# Nanobody substitutions against an ArsR-type helix-turn-helix protein

The target is an HTH arsR-type domain-containing protein, and the sequence used here may be a single domain of it.

Target sequence: MSIMQIASALSSETRLKLIRIISNNQLSAVEAFKIYNKTYNEKKHRETIYRELEILVKSNILNKSYLKNKKKIVYELVSEKIIFDLLKNQIEFKKR

The binder is a nanobody (VHH) that starts from this sequence: EVQLVESGGGLVQAGGSLRLSCVASGISSSSETMAWYRQPPGNERDWVATITNKRGYPADSVKGRFTVSRDNAKNTLYLQMNSLEPEDTATYYCWDLKKIIWGQGTLVTVSS

Modelled complex:
Amino acid sequence: MSIMQIASALSSETRLKLIRIISNNQLSAVEAFKIYNKTYNEKKHRETIYRELEILVKSNILNKSYLKNKKKIVYELVSEKIIFDLLKNQIEFKKR
Amino acid sequence: EVQLVESGGGLVQAGGSLRLSCVASGISSSSETMAWYRQPPGNERDWVATITNKRGYPADSVKGRFTVSRDNAKNTLYLQMNSLEPEDTATYYCWDLKKIIWGQGTLVTVSS
């Protein structure tokens, strides 16, 4: 995962807002969509929110898993902090 | 230091009602957006309801039964739970979106 890929994924107001909503919760795409629109008084389409969440998964900012007990797919934050070492061109995901 | 303290949990029969409270302490007002979550025994946390300013938005699983509200003068968030079912048994947490903090939780047990 490159610095450019992670920086690109974070270069979206919508994606930054979704990260805030997820925080240290486990939310389905439908739940994140409902909370997002209510919290920010916006009218995003459900499919838009799903695509934004998938971009964050592809960049390893969010993790996606299936909760068998609740029979739903949820998103959660991989780590609270990402450290960029610009001179070494390295990325560290700081564990909680 | 900001803390969230939930109260109002307890043992209740199915079909009964409870009102949960969440009081913010340590600093000024609660955030614009707050939420209730619950964690059933042995399970993951589940979203229950969100409130932004004065308008509440419940999850589908509790819609029509649970109502979230707030009293800004008291820095208090409420969850009115009606028509309780055994599946509502969980530890209930309040959560502050901007401060990203949780309370300690209050246990609700619904017996059949």

The site on the target comprises R20, I21, E31, K34, I35, K38, T39 and Y40 in helices, L67 in a strand, and S23, N24, N25, Q26, L27, N69 and K70 in loops. Residues are numbered sequentially along each chain, without an antibody numbering scheme.

Every structure and every effect on binding described here is computed rather than measured. Each round alters the best design so far, called the reference, and all substitutions are in the binder. The first reference is the starting design, which has no reliably predicted position on the target.

1. Good or bad for predicted binding: G56R in CDR2, with L97I and I100Y in CDR3? Bad. The substitutions replace a flexible glycine with a long cationic side chain, shift an aliphatic branch and add an aromatic ring. Neither design docks convincingly, so contacts cannot explain the decline.

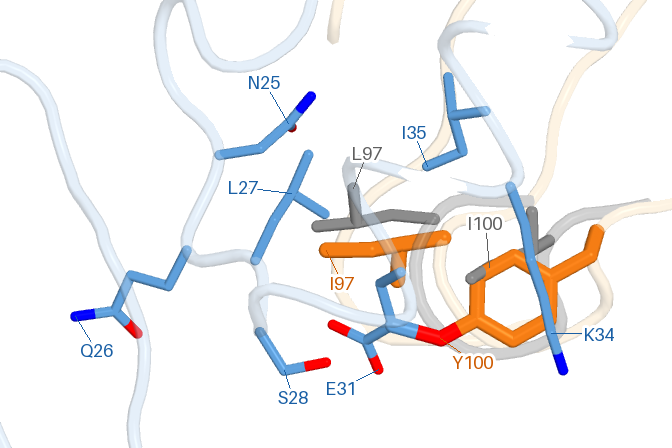
L97I and I100Y are superposed near target N25, Q26, L27, E31, K34 and I35, with old side chains gray, new ones orange and target residues blue. Here and below, any dashes link polar atoms that lie close in one sampled model; the description keeps to bonds found in a majority of the models.

2. Following T50I and R55Q in CDR2 and W95L in CDR3, how does the binder compare with the reference? It is predicted to bind worse. It gives up a hydroxyl, a positive charge and a large ring at once. Its placement stays uncertain, and no single substitution can be blamed.

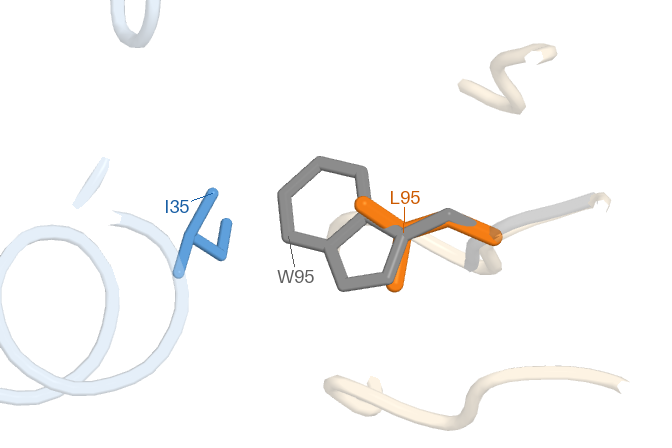
W95L is shown near target I35, with the two binders superposed.

3. Does W95L alone tend to improve or spoil predicted binding? It tends to spoil it. Leucine keeps this CDR3 position hydrophobic but lacks the broad, flat indole. Size or shape may therefore matter here, although there are no trustworthy contacts to show how.

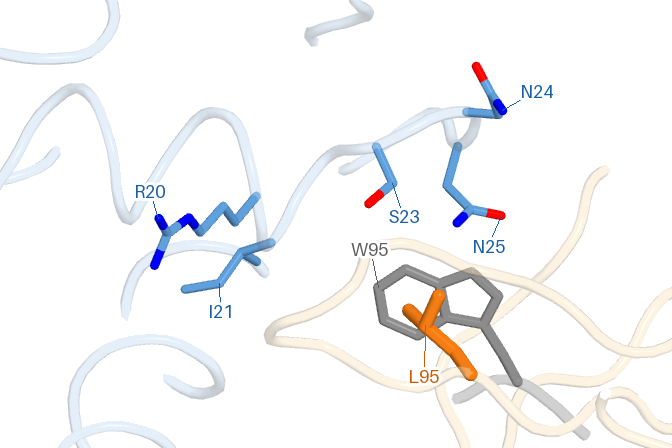
W95L is shown with target R20, I21, S23, N24 and N25.

4. Are R55L, W95L and L97F together good or bad for modelled binding? Bad. Adding a hydrophobic side chain in CDR2 and a ring elsewhere in CDR3 does not make up for the missing tryptophan. The binder still has no well-defined position on the target.

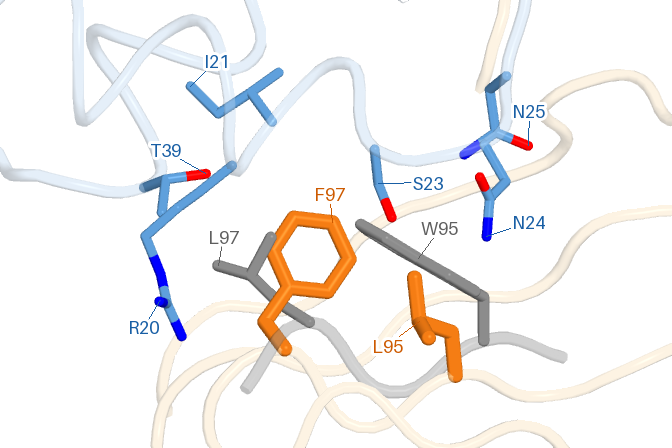
L97F and W95L are shown with target R20, I21, S23, N24, N25 and T39.

5. After T50S, T52V and W95I, how does binding compare with that of the reference? It is predicted to be worse. One CDR2 threonine loses its methyl group, the other trades its hydroxyl for a methyl, and the CDR3 tryptophan again becomes aliphatic. This agrees with round 3, but the docking is too uncertain to reveal a cause.

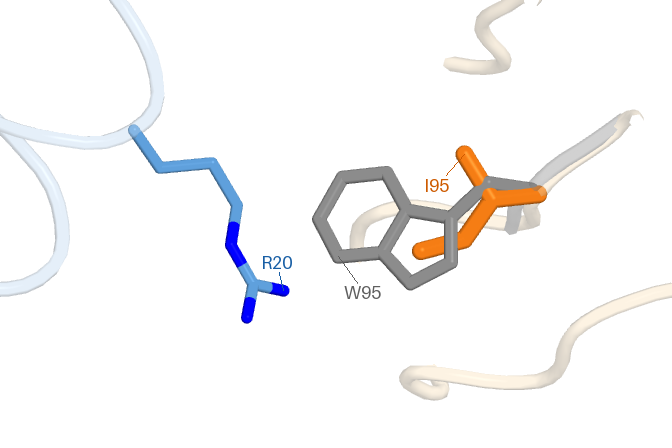
W95I is shown near target R20, with the two binders superposed.

6. Is T50Y expected to improve or spoil binding? It is expected to spoil it. Tyrosine retains a hydroxyl at this CDR2 position but carries it on a much larger side chain. Bulk is a possible cause, though neither design has a dependable interface to inspect.

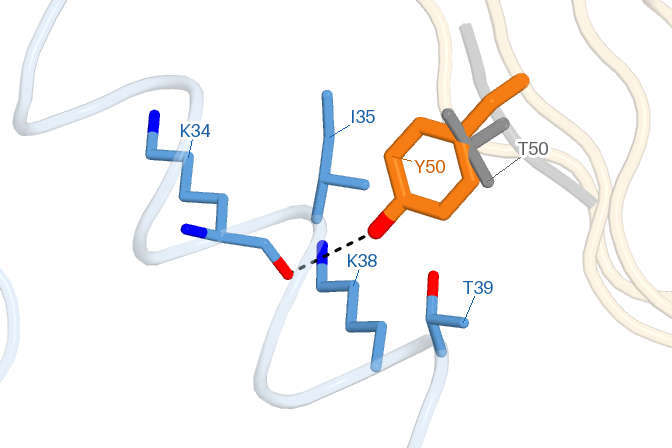
T50Y is shown with target K34, I35, K38 and T39.

7. Good or bad for predicted binding: I100Y by itself? Bad. Separated from its partners of round 1, the aromatic substitution in CDR3 still falls short of the reference. The binder's position remains unresolved, leaving the reason open.

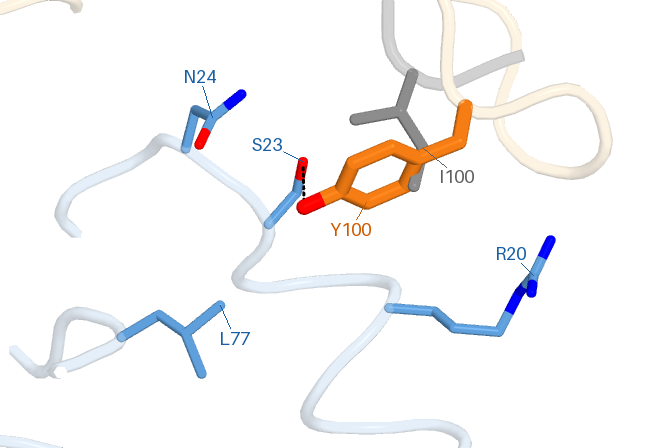
I100Y is shown with target R20, S23, N24 and L77.

8. With L97D in CDR3, how does the binder compare with the reference? It is modelled as binding worse. A carboxylate might seem suited to a site rich in lysine and arginine, yet no credible binding arrangement emerges. Position 97 may need hydrophobic surface more than charge.

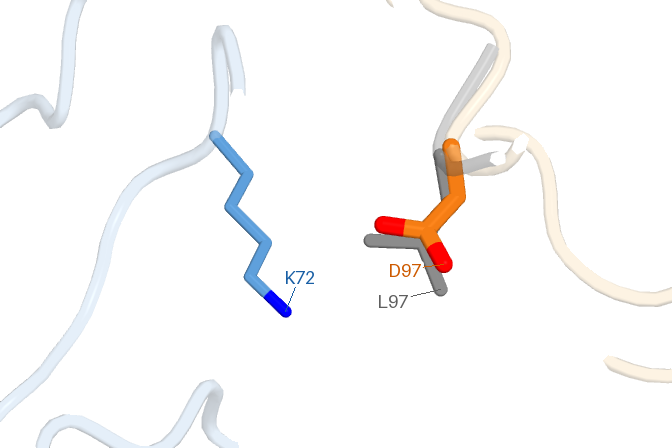
L97D is shown near target K72, with the two binders superposed.

9. Do T52N and R55S in CDR2, with I100Q in CDR3, tend to improve or spoil predicted binding? They improve it greatly, and this design becomes the reference. A defined interface appears where there was none to trust. Binder N52 hydrogen bonds to the backbone of target K38 and rests against T39, while binder S55 also hydrogen bonds to K38. Binder Q100 lies against target R20 and hydrogen bonds to its backbone and to S23. Neutral polar groups plausibly anchor both loops, and removing arginine may ease repulsion near target K38, but the credit belongs to the set.

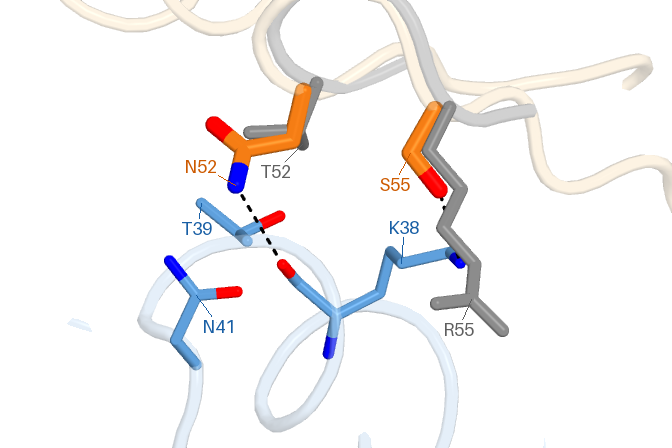
T52N and R55S are shown with target K38, T39 and N41.

10. Is L97I on its own good or bad for computed binding? Neither, so the reference stays. Leucine touches target R20, and isoleucine touches both R20 and T39. Binder T33 gains a hydrogen bond to the backbone of target T39, and binder W47 and T50 meet target K34 and K38 respectively, while binder N52 loses its packing against T39. Additional contacts need not mean better predicted binding.

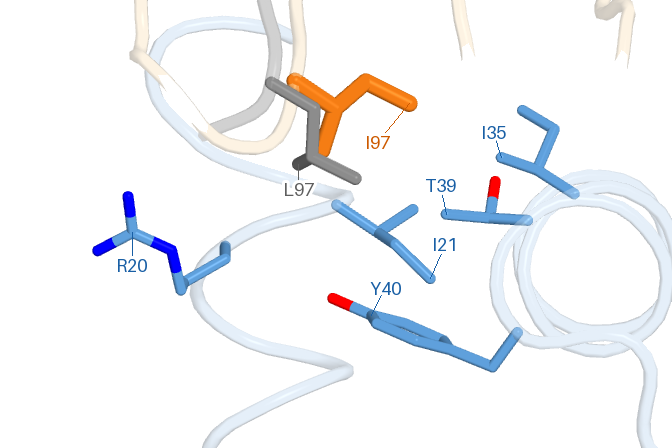
L97I is shown with target R20, I21, I35, T39 and Y40.

11. Following W95D, how does the binder compare with the reference? It is predicted to bind far worse. The tryptophan lies against target S23, whereas with aspartate the binder can no longer be placed with confidence. Taken with round 3, this suggests that the large ring supports the interface or the shape of CDR3 in a way that smaller side chains do not.

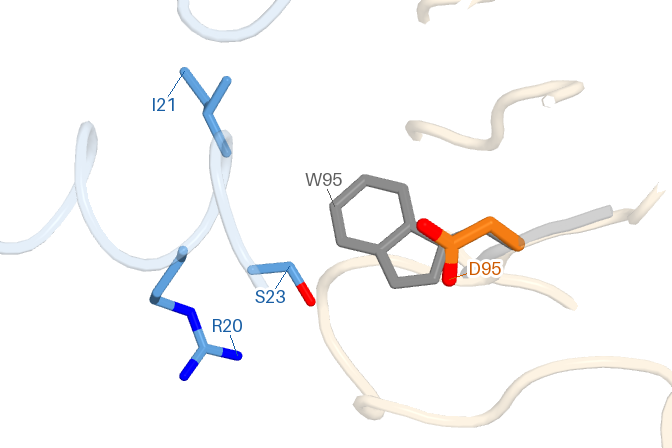
W95D is shown near target R20, I21 and S23, with the two binders superposed.

12. Does pairing T33V in CDR1 with L97I tend to improve or spoil modelled binding? It tends to improve it, and both substitutions are carried forward. Binder V33 sits against target T39 as the threonine did, and binder I97 extends the leucine's contact with target R20 to I21 and T39. Target K38 gains packing from binder T50 and a hydrogen bond from the backbone of binder S55, while binder N52 stops packing against T39. Since L97I alone is neutral, valine makes the difference, by itself or in concert with isoleucine. A methyl in place of a hydroxyl may be easier to bury against target T39.

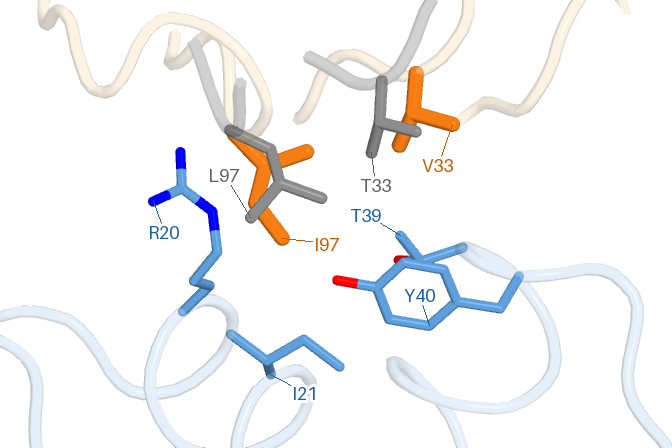
L97I and T33V are shown with target R20, I21, T39 and Y40.

13. Good or bad for predicted binding: S55D, G56Q and I97W? Very bad. In the reference, binder S55 hydrogen bonds to target K38, binder G56 only grazes that lysine, and binder I97 fits against target R20, I21 and T39. The variant has no reliable placement, despite the prospect of pairing aspartate with lysine. Tryptophan may be too large, or CDR2 may need its small residues; this round cannot tell these apart.

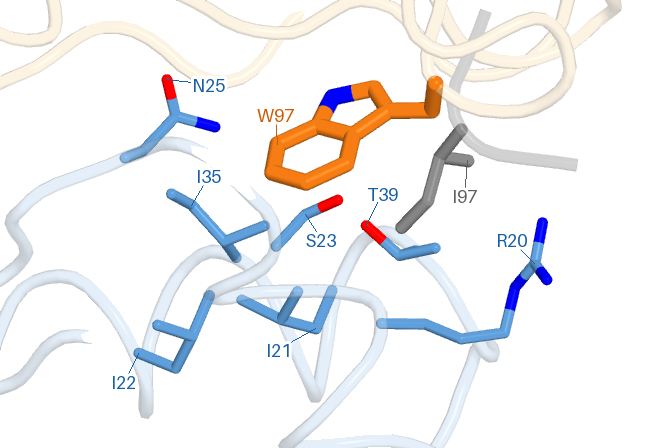
I97W is shown with target R20, I21, I22, S23, N25, I35 and T39.

14. After V33G and N52Q, how does the binder compare with the reference? It is expected to bind far worse. Glycine keeps no lasting contact where valine met target T39. Binder N52 hydrogen bonds to the backbone of target K38 and T39, but the longer Q52 only brushes these residues and N41. Binder E44 also loses target Q26, and binder I97 loses target R20. The close fit around T39 probably depends on side-chain size, though either substitution could be responsible.

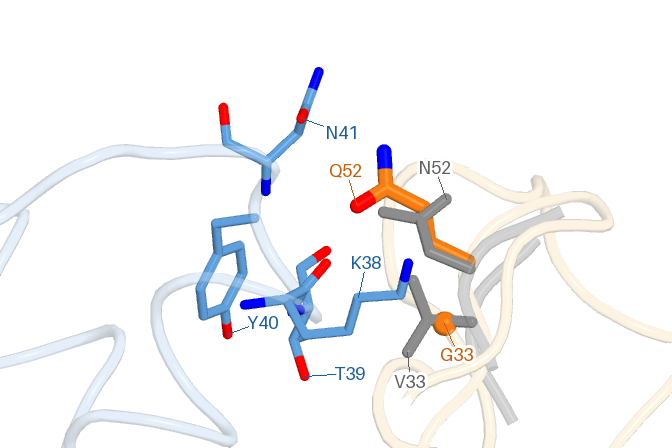
N52Q and V33G are shown with target K38, T39, Y40 and N41.

15. Is Y57V in CDR2 predicted to improve or spoil binding? It is predicted to improve it, and V57 joins the reference. Tyrosine and valine both lie against target K34 and K38, whose long side chains offer nonpolar surface. Elsewhere, binder D46 meets target K70, binder N52 settles against target K38, and the backbone of binder I97 hydrogen bonds to target R20. Binder N52 loses its hydrogen bond to the backbone of target T39, and binder W95 its contact with target I21. The smaller side chain may let the whole binder seat a little differently.

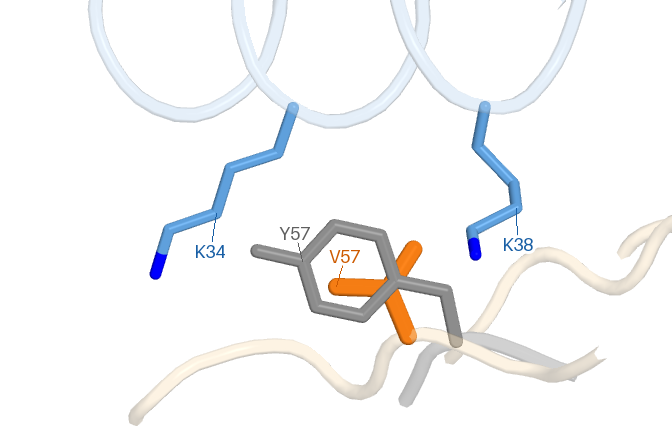
Y57V is shown with target K34 and K38.

16. Good or bad for computed binding: T50Y in the present reference? Very bad. Binder T50 rests against target K38, and with tyrosine the docking becomes uncertain. The direction matches round 6, and a likely reading is that the ring does not fit where the compact threonine does.

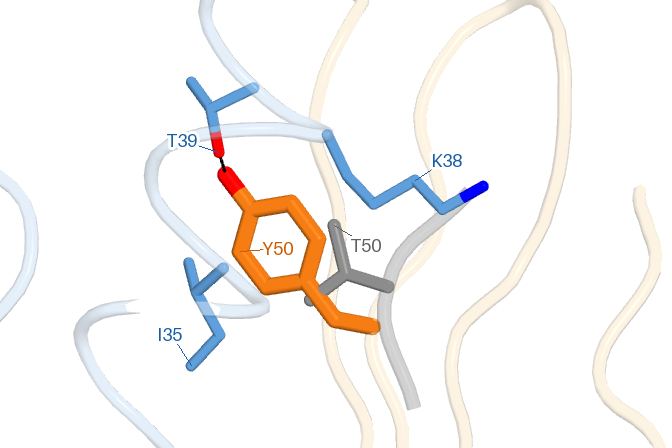
T50Y is shown with target I35, K38 and T39.

17. Following V57I, how does the binder compare with the reference? It is predicted to bind comparably, so valine stays. Both branched side chains touch target K34 and K38, and the extra carbon of isoleucine finds no new partner.

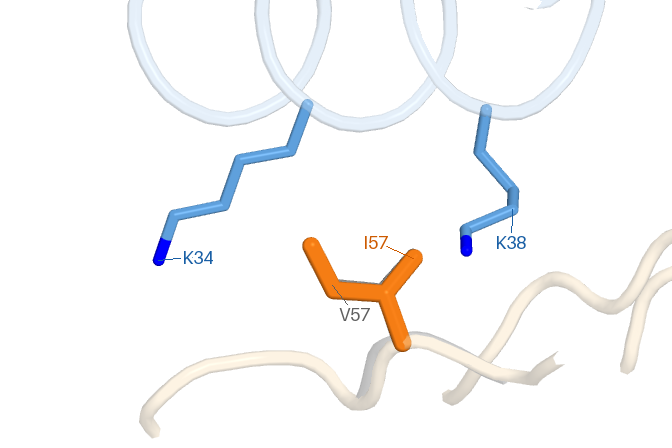
V57I is shown with target K34 and K38.

The best design overall comes from round 15. It carries T33V, T52N, R55S, Y57V, L97I and I100Q, has a confidently modelled interface, and is predicted to bind far better than the start.

Final sequence: EVQLVESGGGLVQAGGSLRLSCVASGISSSSEVMAWYRQPPGNERDWVATINNKSGVPADSVKGRFTVSRDNAKNTLYLQMNSLEPEDTATYYCWDIKKQIWGQGTLVTVSS

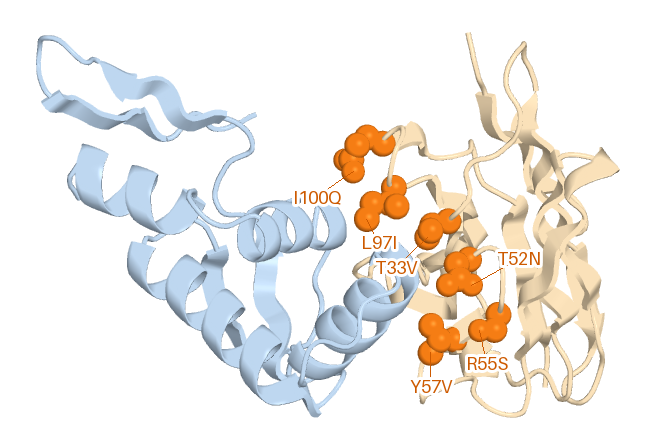
The final complex shows the target in pale blue and the binder in pale orange, with side chains that differ from the start as orange spheres.

Around target K34, K38 and T39, the predictions favor compact binder side chains: valine at 33, threonine at 50, and valine or isoleucine at 57, with N52 and S55 supplying neutral hydrogen bonds to K38. Around target R20, they favor an aliphatic residue at binder position 97 and a polar Q100, backed by hydrogen bonds from the backbone of binder I97 and K98. The benefit of N52, S55 and Q100 is shown only as a group.

The framework completes the modelled interface, although no round tests it. Binder Y37, R45 and W102 meet target N25, binder E44 touches target Q26, and binder N43 hydrogen bonds to target N69. Binder W47 covers target E31, K34 and I35, while binder D46 and D60 form salt bridges with target K70 and K34 respectively.

The predictions also favor keeping binder W95, even though it is not among the final contacts. They disfavor tyrosine at 50 and, in the starting design, tyrosine at 100 or aspartate at 97. They weigh heavily against V33G combined with N52Q, and against S55D combined with G56Q and I97W.